Designing a nanobody against a DUF1904 protein

This site on a DUF1904 domain-containing protein from Bacteroidales poses a mixed chemical problem. Acidic side chains lie beside aromatic rings, spread over strands and loops, so a binder must accommodate charge, oily surface and polar backbone together.

Target sequence: MPFLRFHAVEKSRLDLVGERLISEIVRTLGCPRETVVIEAIDSSFISGHEQFQAYPFVKVEYFKRPLEQQNAVAKIIFECLKEIGYPESDVYFSFLEKDCYYENGEVIK

Starting nanobody: QVQLQESGGGLVQPGGSLTLSCAASGYTDSIDIMGWFRQAPGKENEGVAAIYRDGGVPTYADSVKGRFTISRDNAKDTVYLRMNSLKPEDTAIYYCASVERVRGGGYRPDYWGQGTQVTVSS

Co-folded model of the target and the binder:
Amino acid sequence: MPFLRFHAVEKSRLDLVGERLISEIVRTLGCPRETVVIEAIDSSFISGHEQFQAYPFVKVEYFKRPLEQQNAVAKIIFECLKEIGYPESDVYFSFLEKDCYYENGEVIK
Amino acid sequence: QVQLQESGGGLVQPGGSLTLSCAASGYTDSIDIMGWFRQAPGKENEGVAAIYRDGGVPTYADSVKGRFTISRDNAKDTVYLRMNSLKPEDTAIYYCASVERVRGGGYRPDYWGQGTQVTVSS
């Protein structure tokens, strides 16, 4: 059930690697293919004084996995982004907690 | 060690075009990322565009997307900003800068040029 949220990435470019992202994540995490959610987030950024948003960052949200799998997911995302023209990117993880996920109003077990 | 010199500014009517140039000299082998910044009268500096030496997707501020194009000629150590469909709001001093990466997707200028004035007025 991994959620991948790509910021500052053109959707048309992300589409070029969508199948690869899914396949490599499924292989790495052993999750069902249909549970991989990939989003291209369309955001406007508020500029700071002497900086601006210039390269992608990606939030990965899932139930925590061993660090080895986490590192592999981060590397898969980086290599895919580099291939489609984004040589720099940040990836960060947020973990779903037990009793914090609901389906149709019911907590999952 | 690195010197940046902008050129190509001037007075232009709304809807017009200008191309800015930034020539880099000195020890330029260490400059991976170049960018353009601008400061309008009474306003804070804002980033306009950035480009990698080795290619990659250029980055633009939302206010200039579709109108401005950044490009780079590594053989000449020169970065260009082609500005089309200019508006009065684009009036500013434009600065070329070498930039360093800031965690979270940002860039911040490291070395600055002297600036070139762009004025868009009828």

Every structure and effect reported here comes from a computer prediction of the interface, not from measurement. Numbering runs sequentially along each chain, without an antibody scheme. All mutations are in the binder, and each trial is compared with the baseline, the best design so far.

1. What do I33→R, Y52→L and P109→V do together? I33 in CDR1 grazes target E88, Y52 in CDR2 rests on target P87 and E88, and P109 in CDR3 lies against target E50. Result: predicted binding is much stronger, and all three enter the baseline. R33 forms a salt bridge with E88, L52 keeps the tyrosine's contacts, and V109 adds a backbone hydrogen bond with E50, plausibly because valine has the amide hydrogen that proline lacks. Binder Y107 also gains a hydrogen bond to E88. No single mutation can be credited.

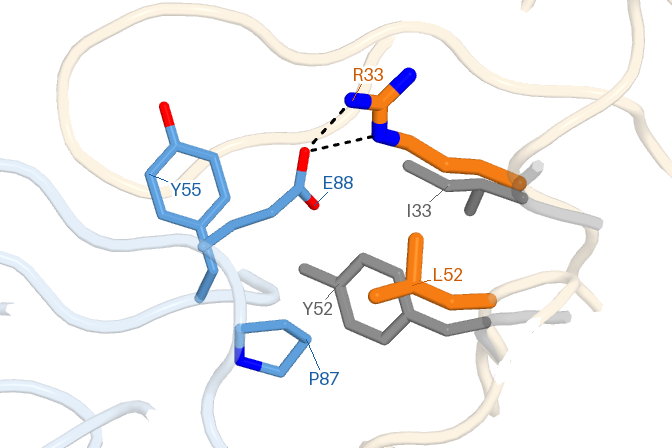
Y52→L and I33→R near target Y55, P87 and E88, with old side chains gray, new ones orange and target residues blue. Here and below, any dashes link polar atoms that lie close in one sampled model; the text goes by what most predictions agree on, which may be fewer bonds.

2. Does V99→L matter? This CDR3 valine has no lasting contact with the target. Result: predicted affinity is higher, and L99 is kept. The leucine makes no lasting contact either, so the interface does not explain the gain.

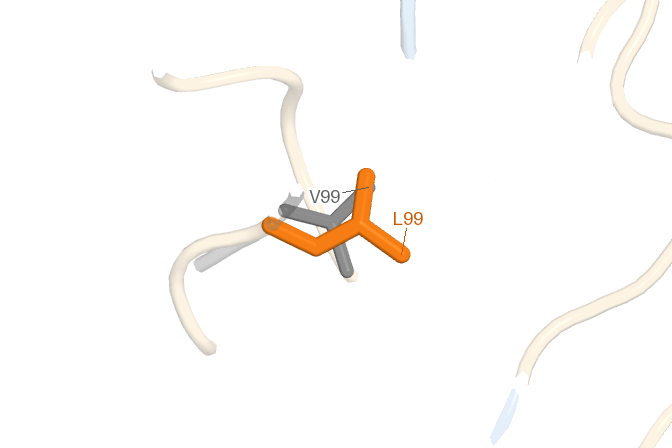
V99→L, with no target residue near enough to draw.

3. How do G105→Q and Y107→M affect CDR3? The G105 backbone hydrogen-bonds to target Q53, A54 and Y55. Y107 pairs backbones with target F52, rests on A54 and Y55, and hydrogen-bonds to E88. Result: the variant is a far poorer predicted binder and is dropped. The model finds no reliable placement for it, so new contacts cannot be read. Either mutation could disturb this closely bonded stretch.

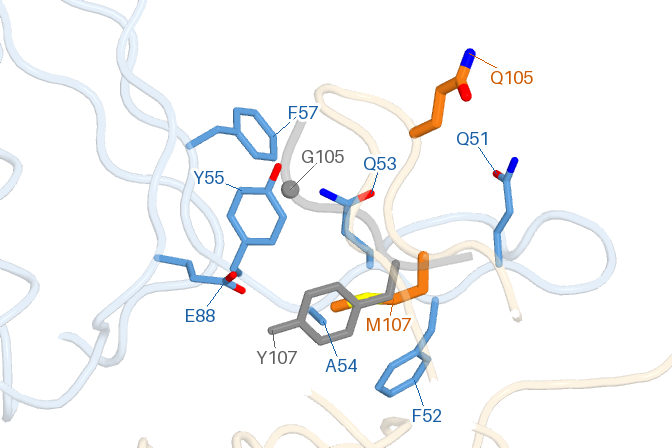
G105→Q and Y107→M laid onto the baseline's pose, near target F52, Q53, A54, Y55 and E88.

4. What follows from R101→K with G105→Y? R101 in CDR3 forms a salt bridge with target D90, lies against Y55 and E88, and hydrogen-bonds to Y55 and the S89 backbone. G105 bonds to target Q53 through Y55. Result: the pair is predicted to bind much more weakly and is discarded. K101 keeps the salt bridge but loses both hydrogen bonds, while Y105 trades its backbone bonds for contact with target Q51. Either loss could be responsible.

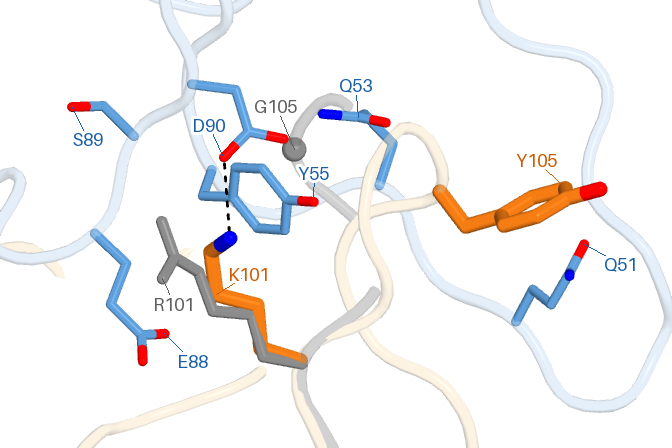
G105→Y and R101→K near target Q51, Y55, E88 and D90, with the old binder laid onto the new pose.

5. What happens when G104→S, G105→F and G106→W replace CDR3's glycine run? The G104 backbone bonds to target Q53 and D90, G105 bonds to Q53 through Y55, and G106 skims F52 through Y55. Result: the calculation strongly disfavors the set, and the baseline stands. F105 reaches target F45, Q53, Y55 and F57, and W106 reaches S47, F52 and Q53. Most of the run's backbone hydrogen bonds vanish, however, and the added packing apparently cannot replace them.

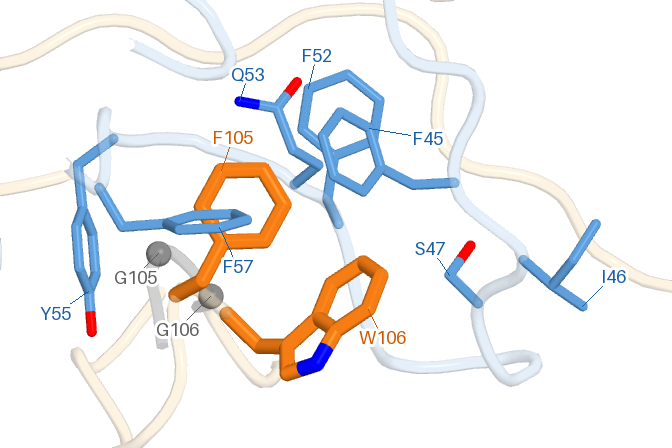
G105→F and G106→W among target F45, S47, F52, Q53, Y55 and F57.

6. What does R103→L change? This CDR3 arginine only brushes target Y55 and D90. Result: predicted affinity is lower, so R103 stays. Leucine brushes the same residues, and contacts offer little explanation. An oily side chain may be ill suited to a spot near the acidic D90.

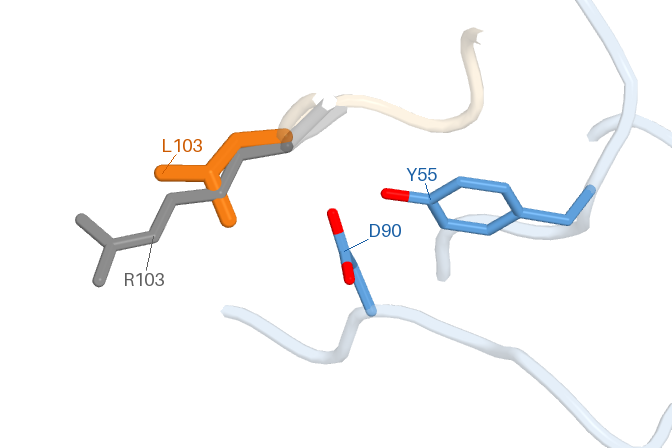
R103→L beside target Y55 and D90.

7. What is the effect of G106→L alone? The glycine makes only glancing contact with target F52 through Y55. Result: this design is predicted to bind more tightly and becomes the baseline. L106 settles against target Q51 and Q53, although binder V102 loses a backbone bond to Y55. The leucine probably adds contact surface that glycine cannot supply.

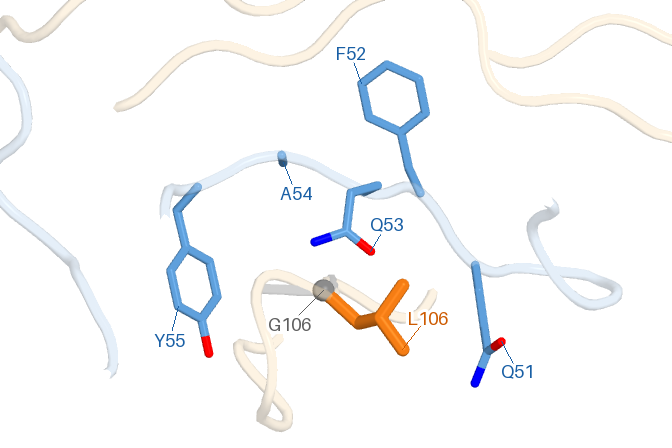
G106→L alongside target Q51 through Y55.

8. And G105→Y alone? G105 still bonds through its backbone to target Q53, A54 and Y55. Result: predicted binding is far weaker, and glycine is retained. Y105 lies on target Y55 and F57 and keeps bonds to A54 and Y55, but loses the one to Q53. Neighboring binder G104 loses its bonds to Q53 and D90. The ring seems to fit only by displacing the loop.

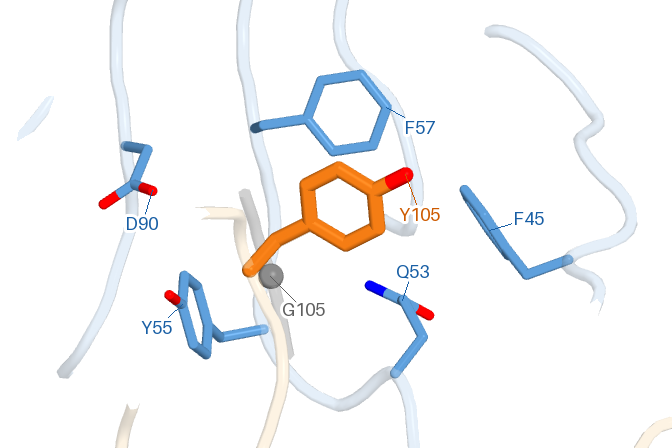
G105→Y near target Q53, Y55, F57 and D90.

9. Do R53→L and D54→T in CDR2 make a difference? Neither original residue is in sustained contact with the target. Result: the variant is a better predicted binder, and both mutations carry forward. The new residues also stay clear of the target, while binder F37 and V57 lose some packing. These contacts do not account for the improvement.

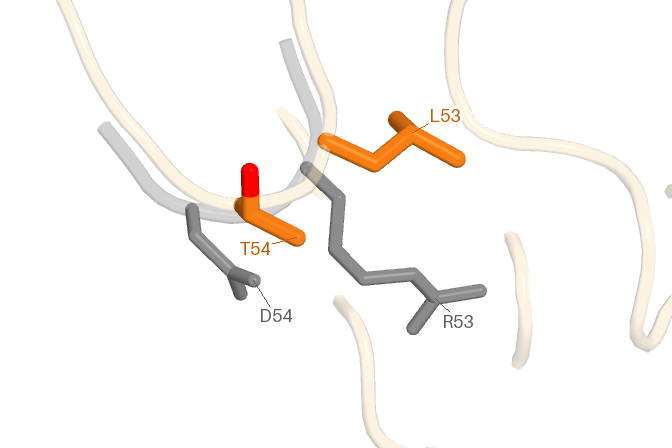
R53→L and D54→T, with no target residue within drawing range.

10. How do R33→K, T59→L and V109→H fare? R33 forms a salt bridge with target E88. T59 in CDR2 rests on target F52 and A54 and hydrogen-bonds to the A54 backbone. V109 touches and pairs backbones with target E50. Result: predicted affinity is much lower, and none is kept. K33 and H109 preserve their contacts, but L59, lacking a hydroxyl, loses the hydrogen bond and also leaves F52. Binder D32 now sits near the like-charged E88. Both effects may contribute.

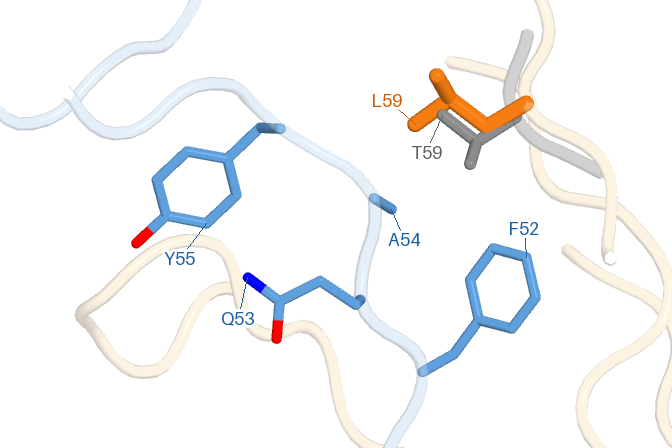
T59→L near target F52, Q53, A54 and Y55.

11. What about R101→V with Y107→R? Both original residues contact target Y55 and E88; R101 also engages S89 and D90, and Y107 engages F52 and A54. Result: the pair is heavily disfavored by the calculation and is set aside. No dependable bound arrangement emerges. Losing both a salt-bridging arginine and an aromatic ring probably strips the center of the interface, though their shares cannot be separated.

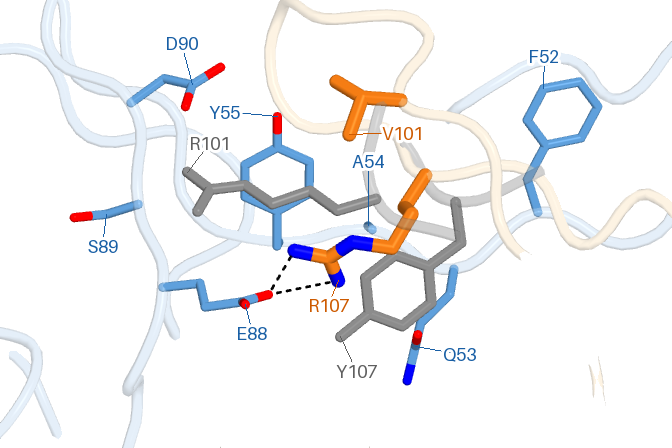
Y107→R and R101→V near target F52, Y55, E88 and D90.

12. What comes of V57→Q with G105→Q? V57 in CDR2 lies against target R13 and G85 and pairs backbones with G85. G105 bonds to target Q53 through Y55. Result: the design is predicted to bind far more weakly, leaving the baseline unchanged. Its position on the target is too uncertain to read contacts. The outcome matches other G105 replacements, so it says little about V57.

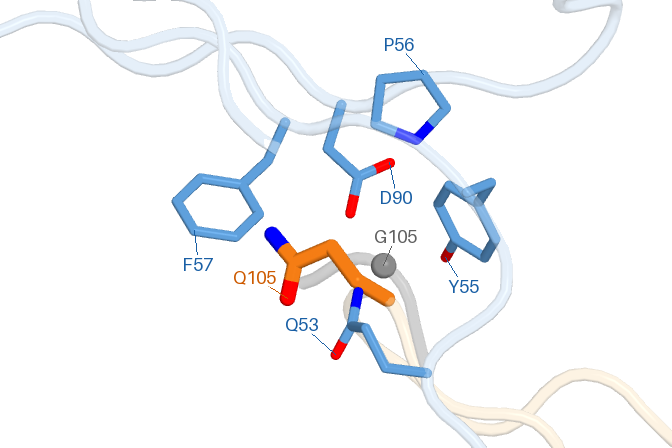
G105→Q near target Q53, Y55, F57 and D90.

13. How does R103→N compare? R103 remains at the fringe of target Y55 and D90. Result: predicted binding is essentially unchanged, and the baseline keeps arginine. Asparagine makes the same faint contacts. Taken with the leucine in trial 6, this suggests that polarity matters here more than positive charge.

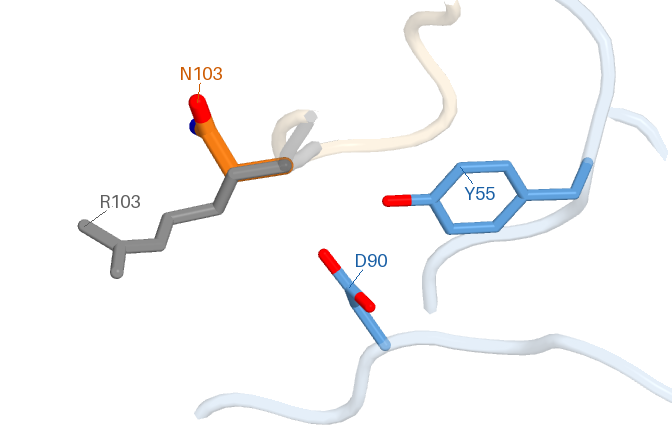
R103→N beside target Y55 and D90.

14. What does G105→P do to the loop? The glycine backbone bonds to target Q53, A54 and Y55. Result: the variant is a much poorer predicted binder and is not adopted. P105 touches target Y55 and F57 but makes none of those bonds, and binder G104 loses its bond to D90. Proline's rigid ring and missing amide hydrogen likely prevent the backbone pairing.

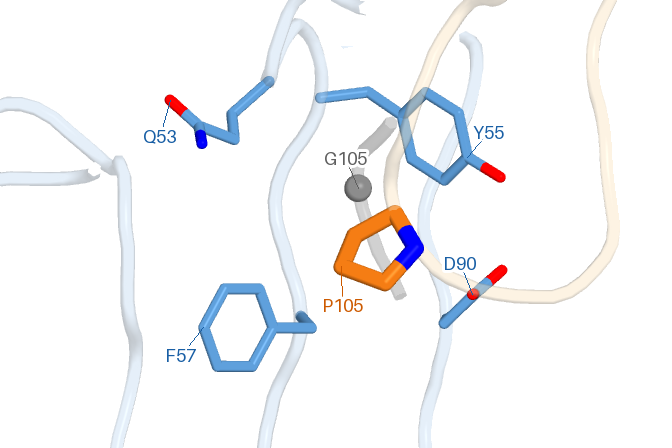
G105→P near target Q53, Y55, F57 and D90.

15. Does the shorter side chain of L52→V matter? L52 covers target P87 and E88. Result: predicted binding is weaker, so leucine stays. V52 still meets P87 but no longer packs against E88, suggesting that this position needs the longer reach.

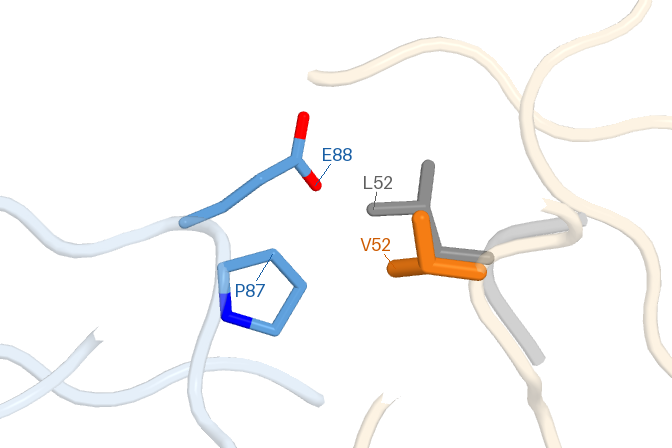
L52→V next to target P87 and E88.

16. How do V57→P, R103→H and G104→Y act together? V57 contacts target R13 and pairs backbones with G85, R103 grazes target Y55 and D90, and the G104 backbone bonds to D90. Result: predicted affinity is far lower, and the set is dropped. H103 remains peripheral, and Y104 keeps the D90 bond while reaching target F57 and Y92. P57 loses the G85 bond and most of its packing, a plausible cause that this trial does not isolate.

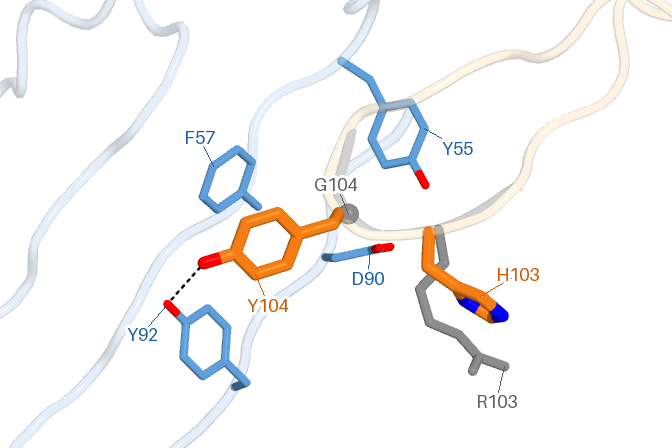
G104→Y and R103→H near target Y55, F57, D90 and Y92.

The best design is the baseline from trial 9, carrying I33→R, Y52→L, R53→L, D54→T, V99→L, G106→L and P109→V. It is predicted to bind far more tightly than the starting nanobody, with a confidently modelled interface.

Final sequence: QVQLQESGGGLVQPGGSLTLSCAASGYTDSIDRMGWFRQAPGKENEGVAAILLTGGVPTYADSVKGRFTISRDNAKDTVYLRMNSLKPEDTAIYYCASLERVRGGLYRVDYWGQGTQVTVSS

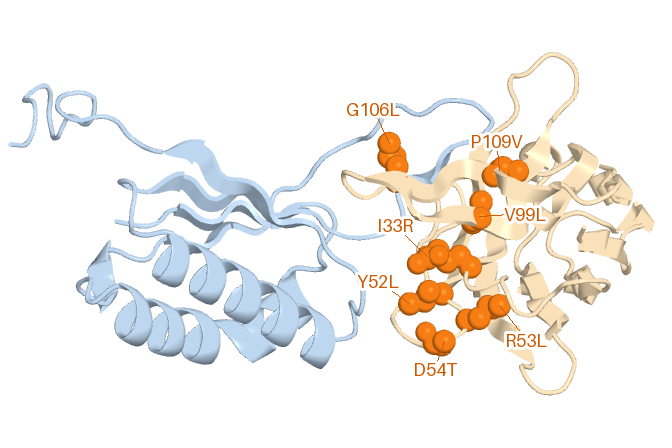
The whole final complex, with the target pale blue, the binder pale orange and side chains that differ from the start as orange spheres.

Against this target, the predictions favor a CDR3 that hydrogen-bonds along the backbone from target E50 to Y55, through binder G105, Y107 and V109. Glycine at 105 is the clearest preference, since every variant replacing it is a far poorer predicted binder. Next door, leucine at 106 is favored and packs on target Q53. The acidic target pair E88 and D90 is met by binder R33 and R101, with the Y107 hydroxyl and G104 backbone adding hydrogen bonds. In CDR2, the favored design has leucine at 52 over target P87 and E88, valine at 57 against G85, and a hydroxyl at 59 for the A54 backbone. Among these, only 52, 105 and 106 are tested singly.

The predictions also favor a polar residue at binder 103, along with L99 and the L53/T54 pair, whose benefits remain unexplained. They argue against shortening L52, against proline where a backbone hydrogen bond is needed, and against bulky side chains that gain packing at the cost of CDR3's backbone bonds.